Engineer: The target is the bacterial UPF0102 protein D6795_19625, and the starting design is an 81-residue minibinder.

Target: MQGKGQSLGRMGEERAVAYLERGGYEIVARNYRIRSGEIDIIARKGGILVFVEVKTRRSRTFGSGEESIDRAKQRQIAKTAAHYLQTLPPLERDIRFDVITVQISEGDVWISHIPDAFSTPEGTFYG

Starting design: MLFYVTLYFPEGPNGKPFILEPVTESEESYRRALRAAEALFAAMRERGLKRVDPEAAMEAFKRIFASGSVEEAVEILRAAR

A model of the two together, with the target as the first chain:
């Protein structure tokens, strides 16, 4: 199936949202953007605020070495999350960074969810 | 109507768990996904494959789902170790 890419990312995000909702997550925000970064989905479950990066692709690109998020992208996501947190009441919160990969092939959807895929960059804090 | 099968892997990279969730739109595809999941985990147990790469696990599952070949799926899991 040859896609234009026009709606591929949107389809992947919609599938990730549905997946999270089935898992009991509340969707708090989508496509949260600042000048230097963006977060695809912000969700919440069990007192944990989860910042989710969604990777959407076709099966033929599967296994091409794009399974992880490089450090530059991790820093961008972490900065964006920090900005988002500043907009909230000053309450202590547990946060987590997840990756969801959505493969769309021939109408089928294949979801991979890696909870706690990375941590905030080193040198930030104790505890 | 959507049907989904949840595959929970307790040991992924760095020892952390991960989840695969095929989503199907028919009862036939759902039953096939269930059989593929059972075959994949049975093969993993039989061969002592505990820690697997998420991308390899997804590809191995899809191979069984498409063709039924457990042998090809095991090859995929082993090649990514």
């Amino acid at each position: 199936m040859q896609g234009k890419g026009q709606s591929l990312g949107r389809m992947g995000e919609e599938r990730a949202v549905a997946y999270l909702e089935r898992g009991g997550y509340e969707i708090v925000a989508r496509n949260y953007r600042i000048r230097s970064g963006e977060i695809d989905i912000i969700a919440r479950k069990g007192g944990i605020l989860v910042f989710v990066e969604v990777k959407t692709r076709r099966s033929r690109t599967f296994g091409s070495g794009e399974e992880s998020i490089d450090r530059a992208k991790q820093r961008q996501i972490a900065k964006t999350a920090a900005h988002y947190l500043q907009t909230l009441p000053p309450l202590e919160r547990d946060i987590r960074f997840d990756v969801i990969t959505v493969q769309i092939s021939e109408g089928d959807v294949w979801i991979s969810h890696i909870p706690d895929a990375f941590s905030t960059p080193e040198g930030t804090f104790y505890g | 109507m959507l049907f989904y099968v949840t595959l929970y892997f307790p040991e992924g990279p760095n020892g952390k768990p991960f989840i695969l969730e095929p989503v199907t739109e028919s009862e036939e595809s759902y039953r096939r996904a269930l059989r593929a999941a059972e075959a994949l985990f049975a093969a993993m147990r039989e061969r002592g494959l505990k820690r697997v790469d998420p991308e390899a696990a997804m590809e191995a599952f899809k191979r069984i789902f498409a063709s039924g070949s457990v042998e090809e799926a095991v090859e995929i899991l082993r090649a990514a170790r």

How does it sit?

Analyst: Its structures and binding outcomes are all computed, with nothing made or measured. The binder's second strand pairs with a target strand, forming backbone hydrogen bonds from I19, E21 and V23 to the target's H113, I111 and V109. From the binder's second helix, M58, F61, K62 and F65 gather around the target's W110.

Engineer: What happens with L20A and E59D together?

Analyst: The pair is expected to reduce affinity sharply. The binder's L20 rests against the target's S112, while its helix residue E59 only grazes the target's F62. The variant has no reliable pose. Lost leucine packing is a plausible cause, but the mutations cannot be separated.

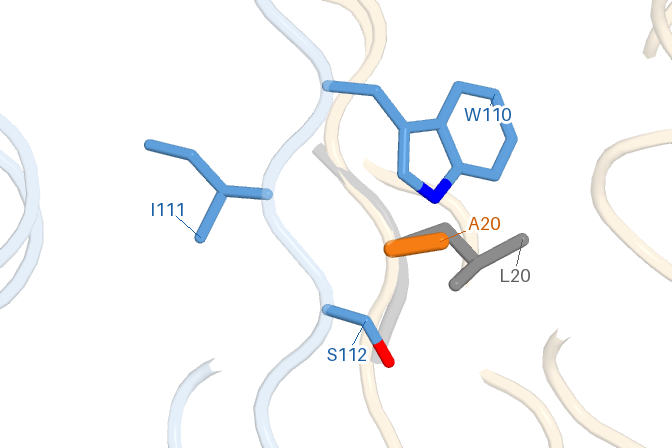
L20A near the target's W110, I111 and S112, with the old side chain gray, the new one orange and target residues blue. Only one of the repeated predictions is pictured each time, with dashes for its possible hydrogen bonds; the text follows the consensus of the predictions, so the two can differ.

Engineer: And E21K, in the pairing strand?

Analyst: A large reduction in affinity is predicted, with no dependable placement of the binder. Glutamate lies against the target's Y19 and forms a salt bridge with its R22. Lysine probably turns that attraction into repulsion.

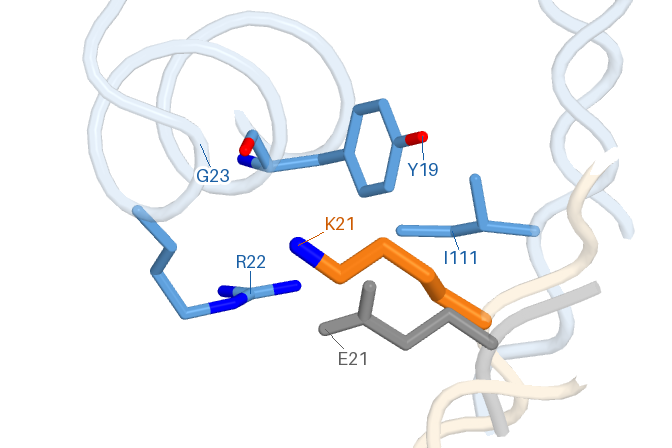
E21K laid onto the earlier design's pose, with the target's Y19, R22, G23 and I111.

Engineer: What does K62Q do in the second helix?

Analyst: It is expected to enhance affinity, and this variant becomes the current lead. Lysine touches the target's W110 and hydrogen-bonds to its Q103; glutamine keeps only the W110 contact. The contacts don't explain the gain, though a neutral side chain may be easier to bury beside the ring.

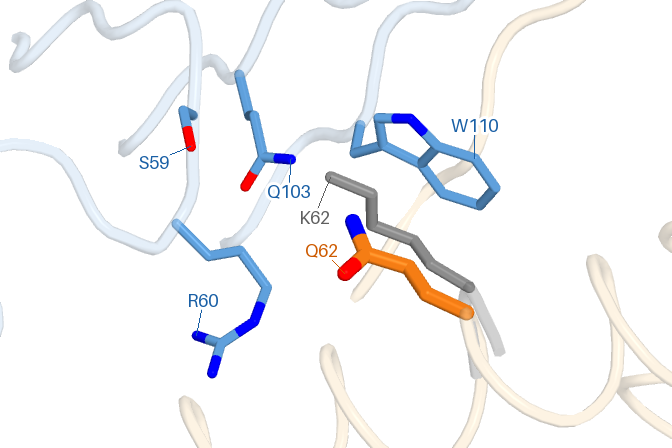
K62Q with the target's S59, R60, Q103 and W110.

Engineer: With Q62 in place, how does A66D fare?

Analyst: Predicted affinity falls steeply, and no convincing pose emerges. The binder's A66 has no steady target contact, so no lost interaction accounts for this. Aspartate suits helices less well than alanine and may unsettle the second helix.

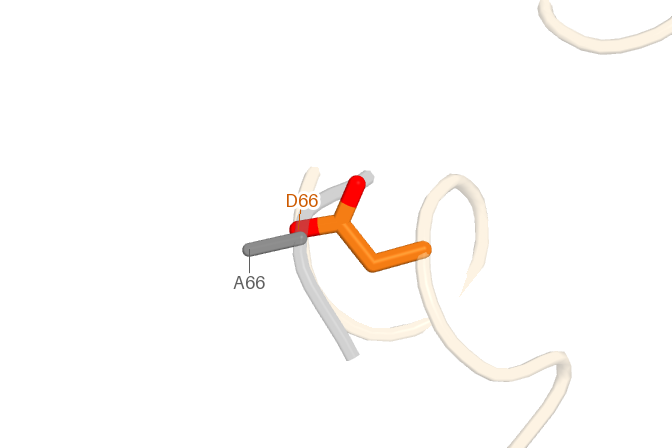
A66D, with no target residue close enough to be drawn.

Engineer: What about I19T with S29T?

Analyst: Together they are expected to reduce affinity greatly, leaving the binding mode uncertain. In the current lead, I19 leans on the target's Y19 alongside its backbone bond to H113. S29, in the binder's first helix, makes no lasting target contact. This variant cannot apportion the loss.

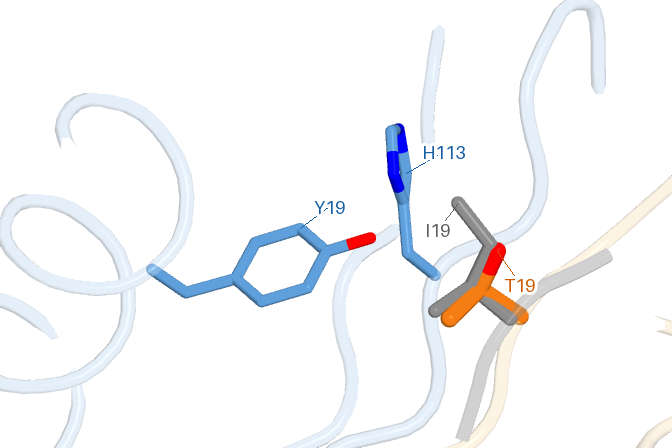
I19T with the target's Y19 and H113.

Engineer: How does Q62H compare with the current lead?

Analyst: It is expected to reduce affinity substantially, and its pose is unresolved. Glutamine and lysine both settle against the target's W110, so perhaps this spot needs a flexibility that histidine's ring lacks.

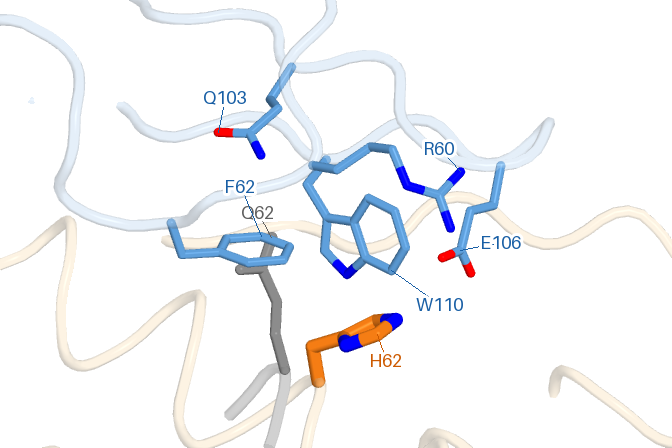
Q62H with the target's R60, F62, Q103, E106 and W110.

Engineer: What does I19T do alone?

Analyst: The prediction is reduced affinity, though less drastically than with S29T alongside. Threonine keeps the backbone bond to the target's H113 but loses the packing on Y19, while the binder's M58 picks up contact with the target's Q103. A smaller, more polar side chain apparently covers the tyrosine poorly.

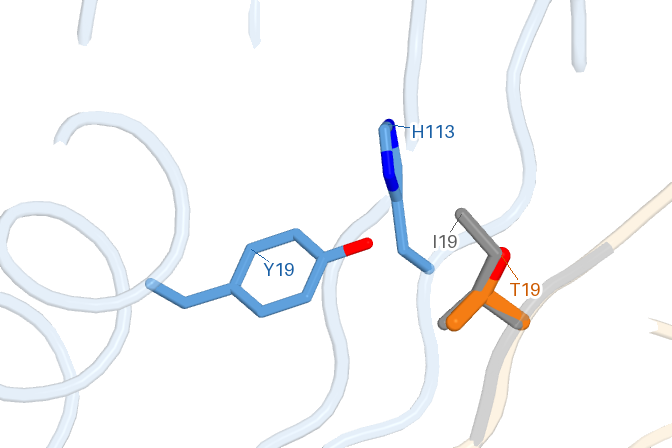
I19T on its own, with the target's Y19 and H113.

Engineer: And I19R?

Analyst: Here the expected reduction in affinity is large. Again the H113 bond survives and the Y19 contact goes. The binder's Q62 gains packing on the target's F62, but its E55 loses a salt bridge that the current lead makes with the target's R60. Length seems no substitute for a nonpolar shape.

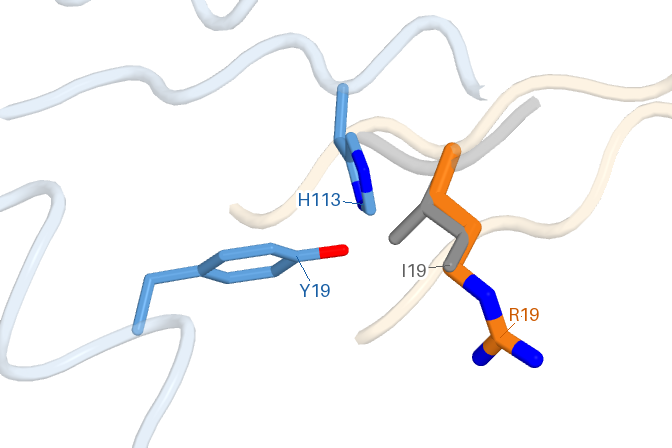
I19R with the target's Y19 and H113.

Engineer: What about I19A?

Analyst: Alanine is also expected to reduce affinity heavily, and it yields no trustworthy pose. It is nonpolar, but probably too short to reach the target's Y19, and it favors strands less than isoleucine does.

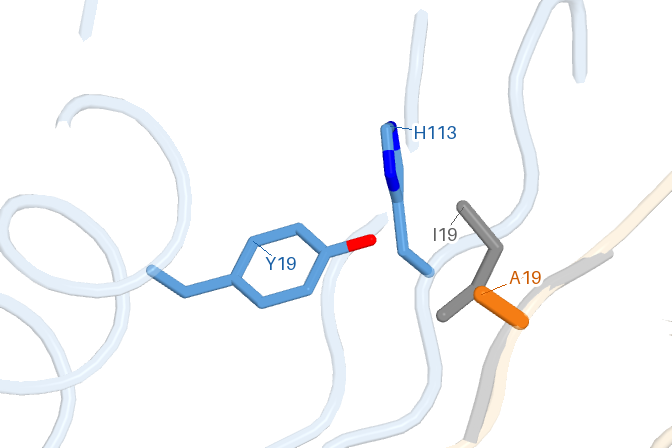
I19A with the target's Y19 and H113.

Engineer: Back in the second helix, what comes of F61W?

Analyst: Modelled affinity drops a long way. Phenylalanine sits against the target's W110, whereas the tryptophan variant has no credible docked position. The larger ring system may not fit.

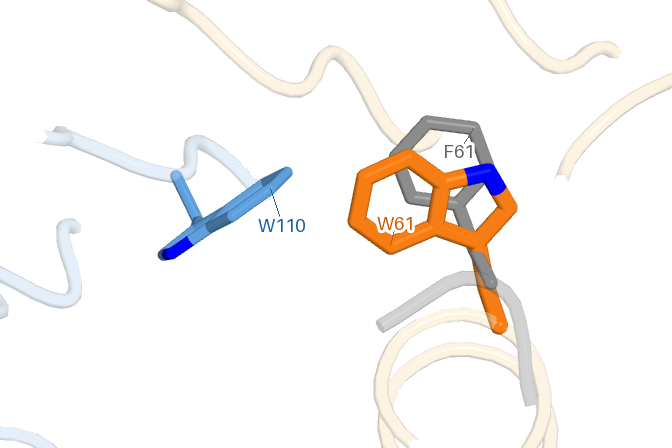
F61W with the target's W110.

Engineer: How about T24Y, in the second strand?

Analyst: That mutation is expected to reduce affinity. Threonine just brushes the target's D108, and tyrosine finds no steady partner. The binder's L20 gains contact with W110, but its P54, E55 and M58 lose the target's I114, R60 and S112, respectively. This suggests a shift in how the helix sits.

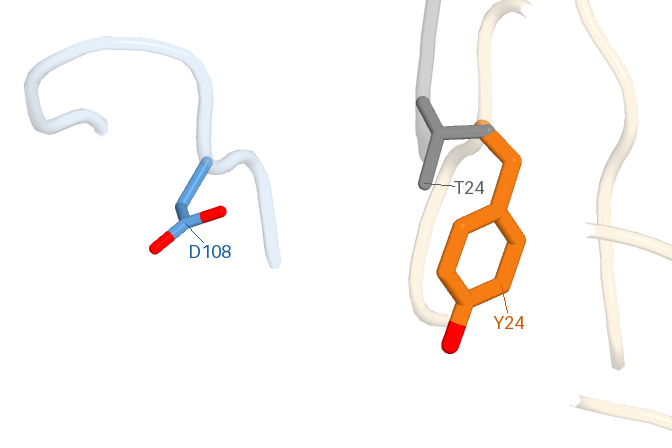
T24Y with the target's D108.

Engineer: What if T6R accompanies I19T?

Analyst: Reduced affinity is predicted, as for I19T alone. In the binder's first strand, T6 has no steady target contact, and arginine there brings a like charge near the target's R22. T19 keeps the H113 bond without the Y19 packing, and the binder's E55 loses its bridge to R60. T6R does not appear to rescue I19T.

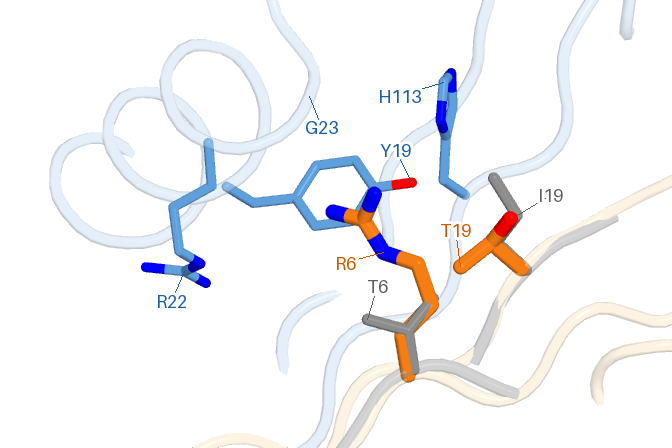
I19T and T6R with the target's Y19, R22, G23 and H113.

Engineer: And F61Y?

Analyst: It is expected to reduce affinity severely, with no reliable pose to inspect. Tyrosine adds only a hydroxyl to the ring that meets the target's W110. Taken with F61W, this suggests a snug site that tolerates little extra bulk or polarity.

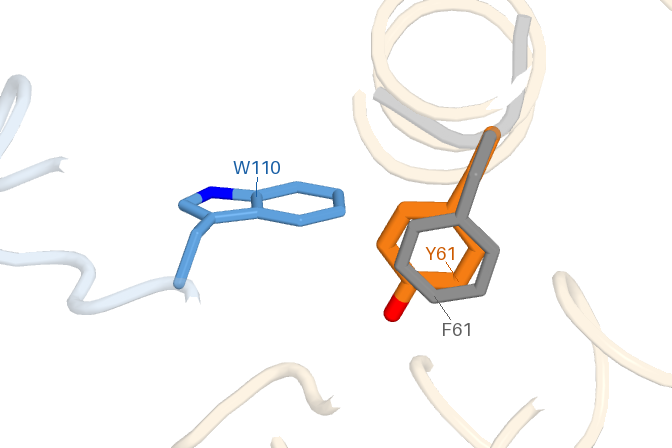
F61Y with the target's W110.

Engineer: What is the effect of M58Q in the same helix?

Analyst: A major reduction in affinity is expected, and the binder's placement becomes uncertain. In the current lead, methionine lies across the target's W110 and S112. Glutamine is similar in length, but its amide is probably costly to bury there.

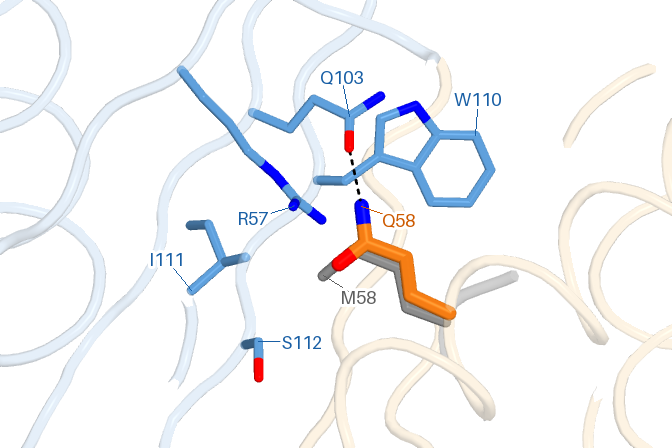
M58Q with the target's R57, Q103, W110, I111 and S112.

Engineer: How do E21L and E59A fare together?

Analyst: They are expected to reduce affinity dramatically, and no clear pose remains. In the current lead, the binder's E21 and E59 form salt bridges with the target's R22 and R60, respectively. Neither replacement can pair with arginine. That fits the E21K result, although either mutation could be responsible.

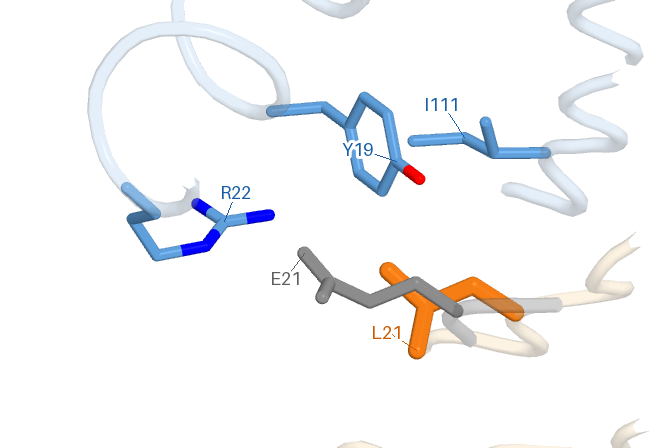
E21L with the target's Y19, R22 and I111.

Engineer: What about T6R with P22V?

Analyst: This pair is expected to enhance affinity greatly, and the variant becomes the current lead. The binder's V22 touches the target's W110, as proline does, and R6 again sits near the like-charged R22. The binder's E55 trades its R60 bridge for a hydrogen bond to the backbone of the target's E67, while M58 and Q62 gain contact with the target's I111 and Q103, respectively. Valine suits strands better than proline and may improve the pairing, but neither mutation appears alone, so the credit stays with the pair.

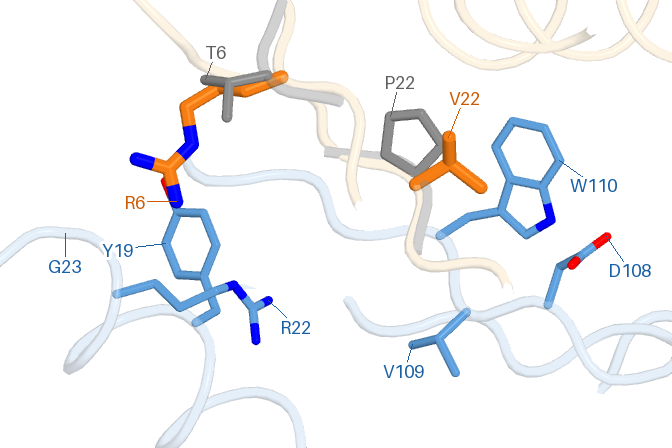
P22V and T6R with the target's Y19, R22, G23, D108, V109 and W110.

Engineer: Which design is best overall?

Analyst: The one carrying T6R, P22V and K62Q. It is predicted to bind far more strongly than the starting design, and its interface is modelled with confidence.

Final design: MLFYVRLYFPEGPNGKPFILEVVTESEESYRRALRAAEALFAAMRERGLKRVDPEAAMEAFQRIFASGSVEEAVEILRAAR

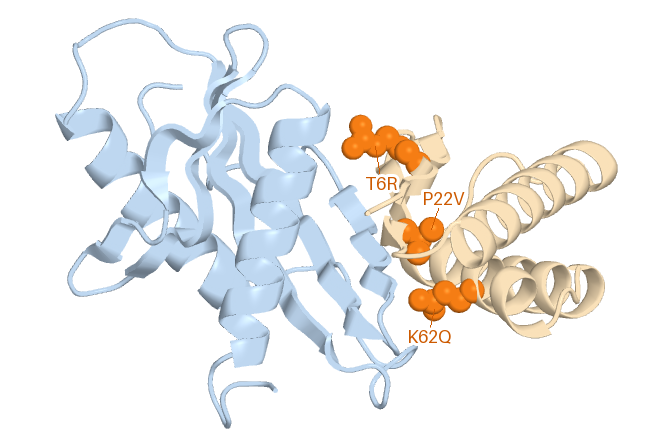
The whole final complex, with the target pale blue, the binder pale orange and side chains that differ from the start as orange spheres.

Engineer: So what does this target want from a binder?

Analyst: The predictions favor a strand that pairs with the target's V109, I111 and H113. Along it, they favor isoleucine at binder position 19 against the target's Y19, and glutamate at 21 opposite its R22. Valine at 22 is favored together with arginine at 6, and leucine at 20 is probably worth keeping.

They also favor a close-fitting helix around the target's W110, with nonpolar methionine at binder position 58, phenylalanine at 61 and neutral, flexible glutamine at 62. The binder's F65 joins that cluster, and its F18 and P54 cover the target's I114, though no variant probes these.

They disfavor small or polar residues at binder position 19, a positive charge at 21, an amide at 58, larger rings at 61 and histidine at 62. Even positions with little target contact need care, since both tyrosine at 24 and aspartate at 66 are expected to reduce affinity.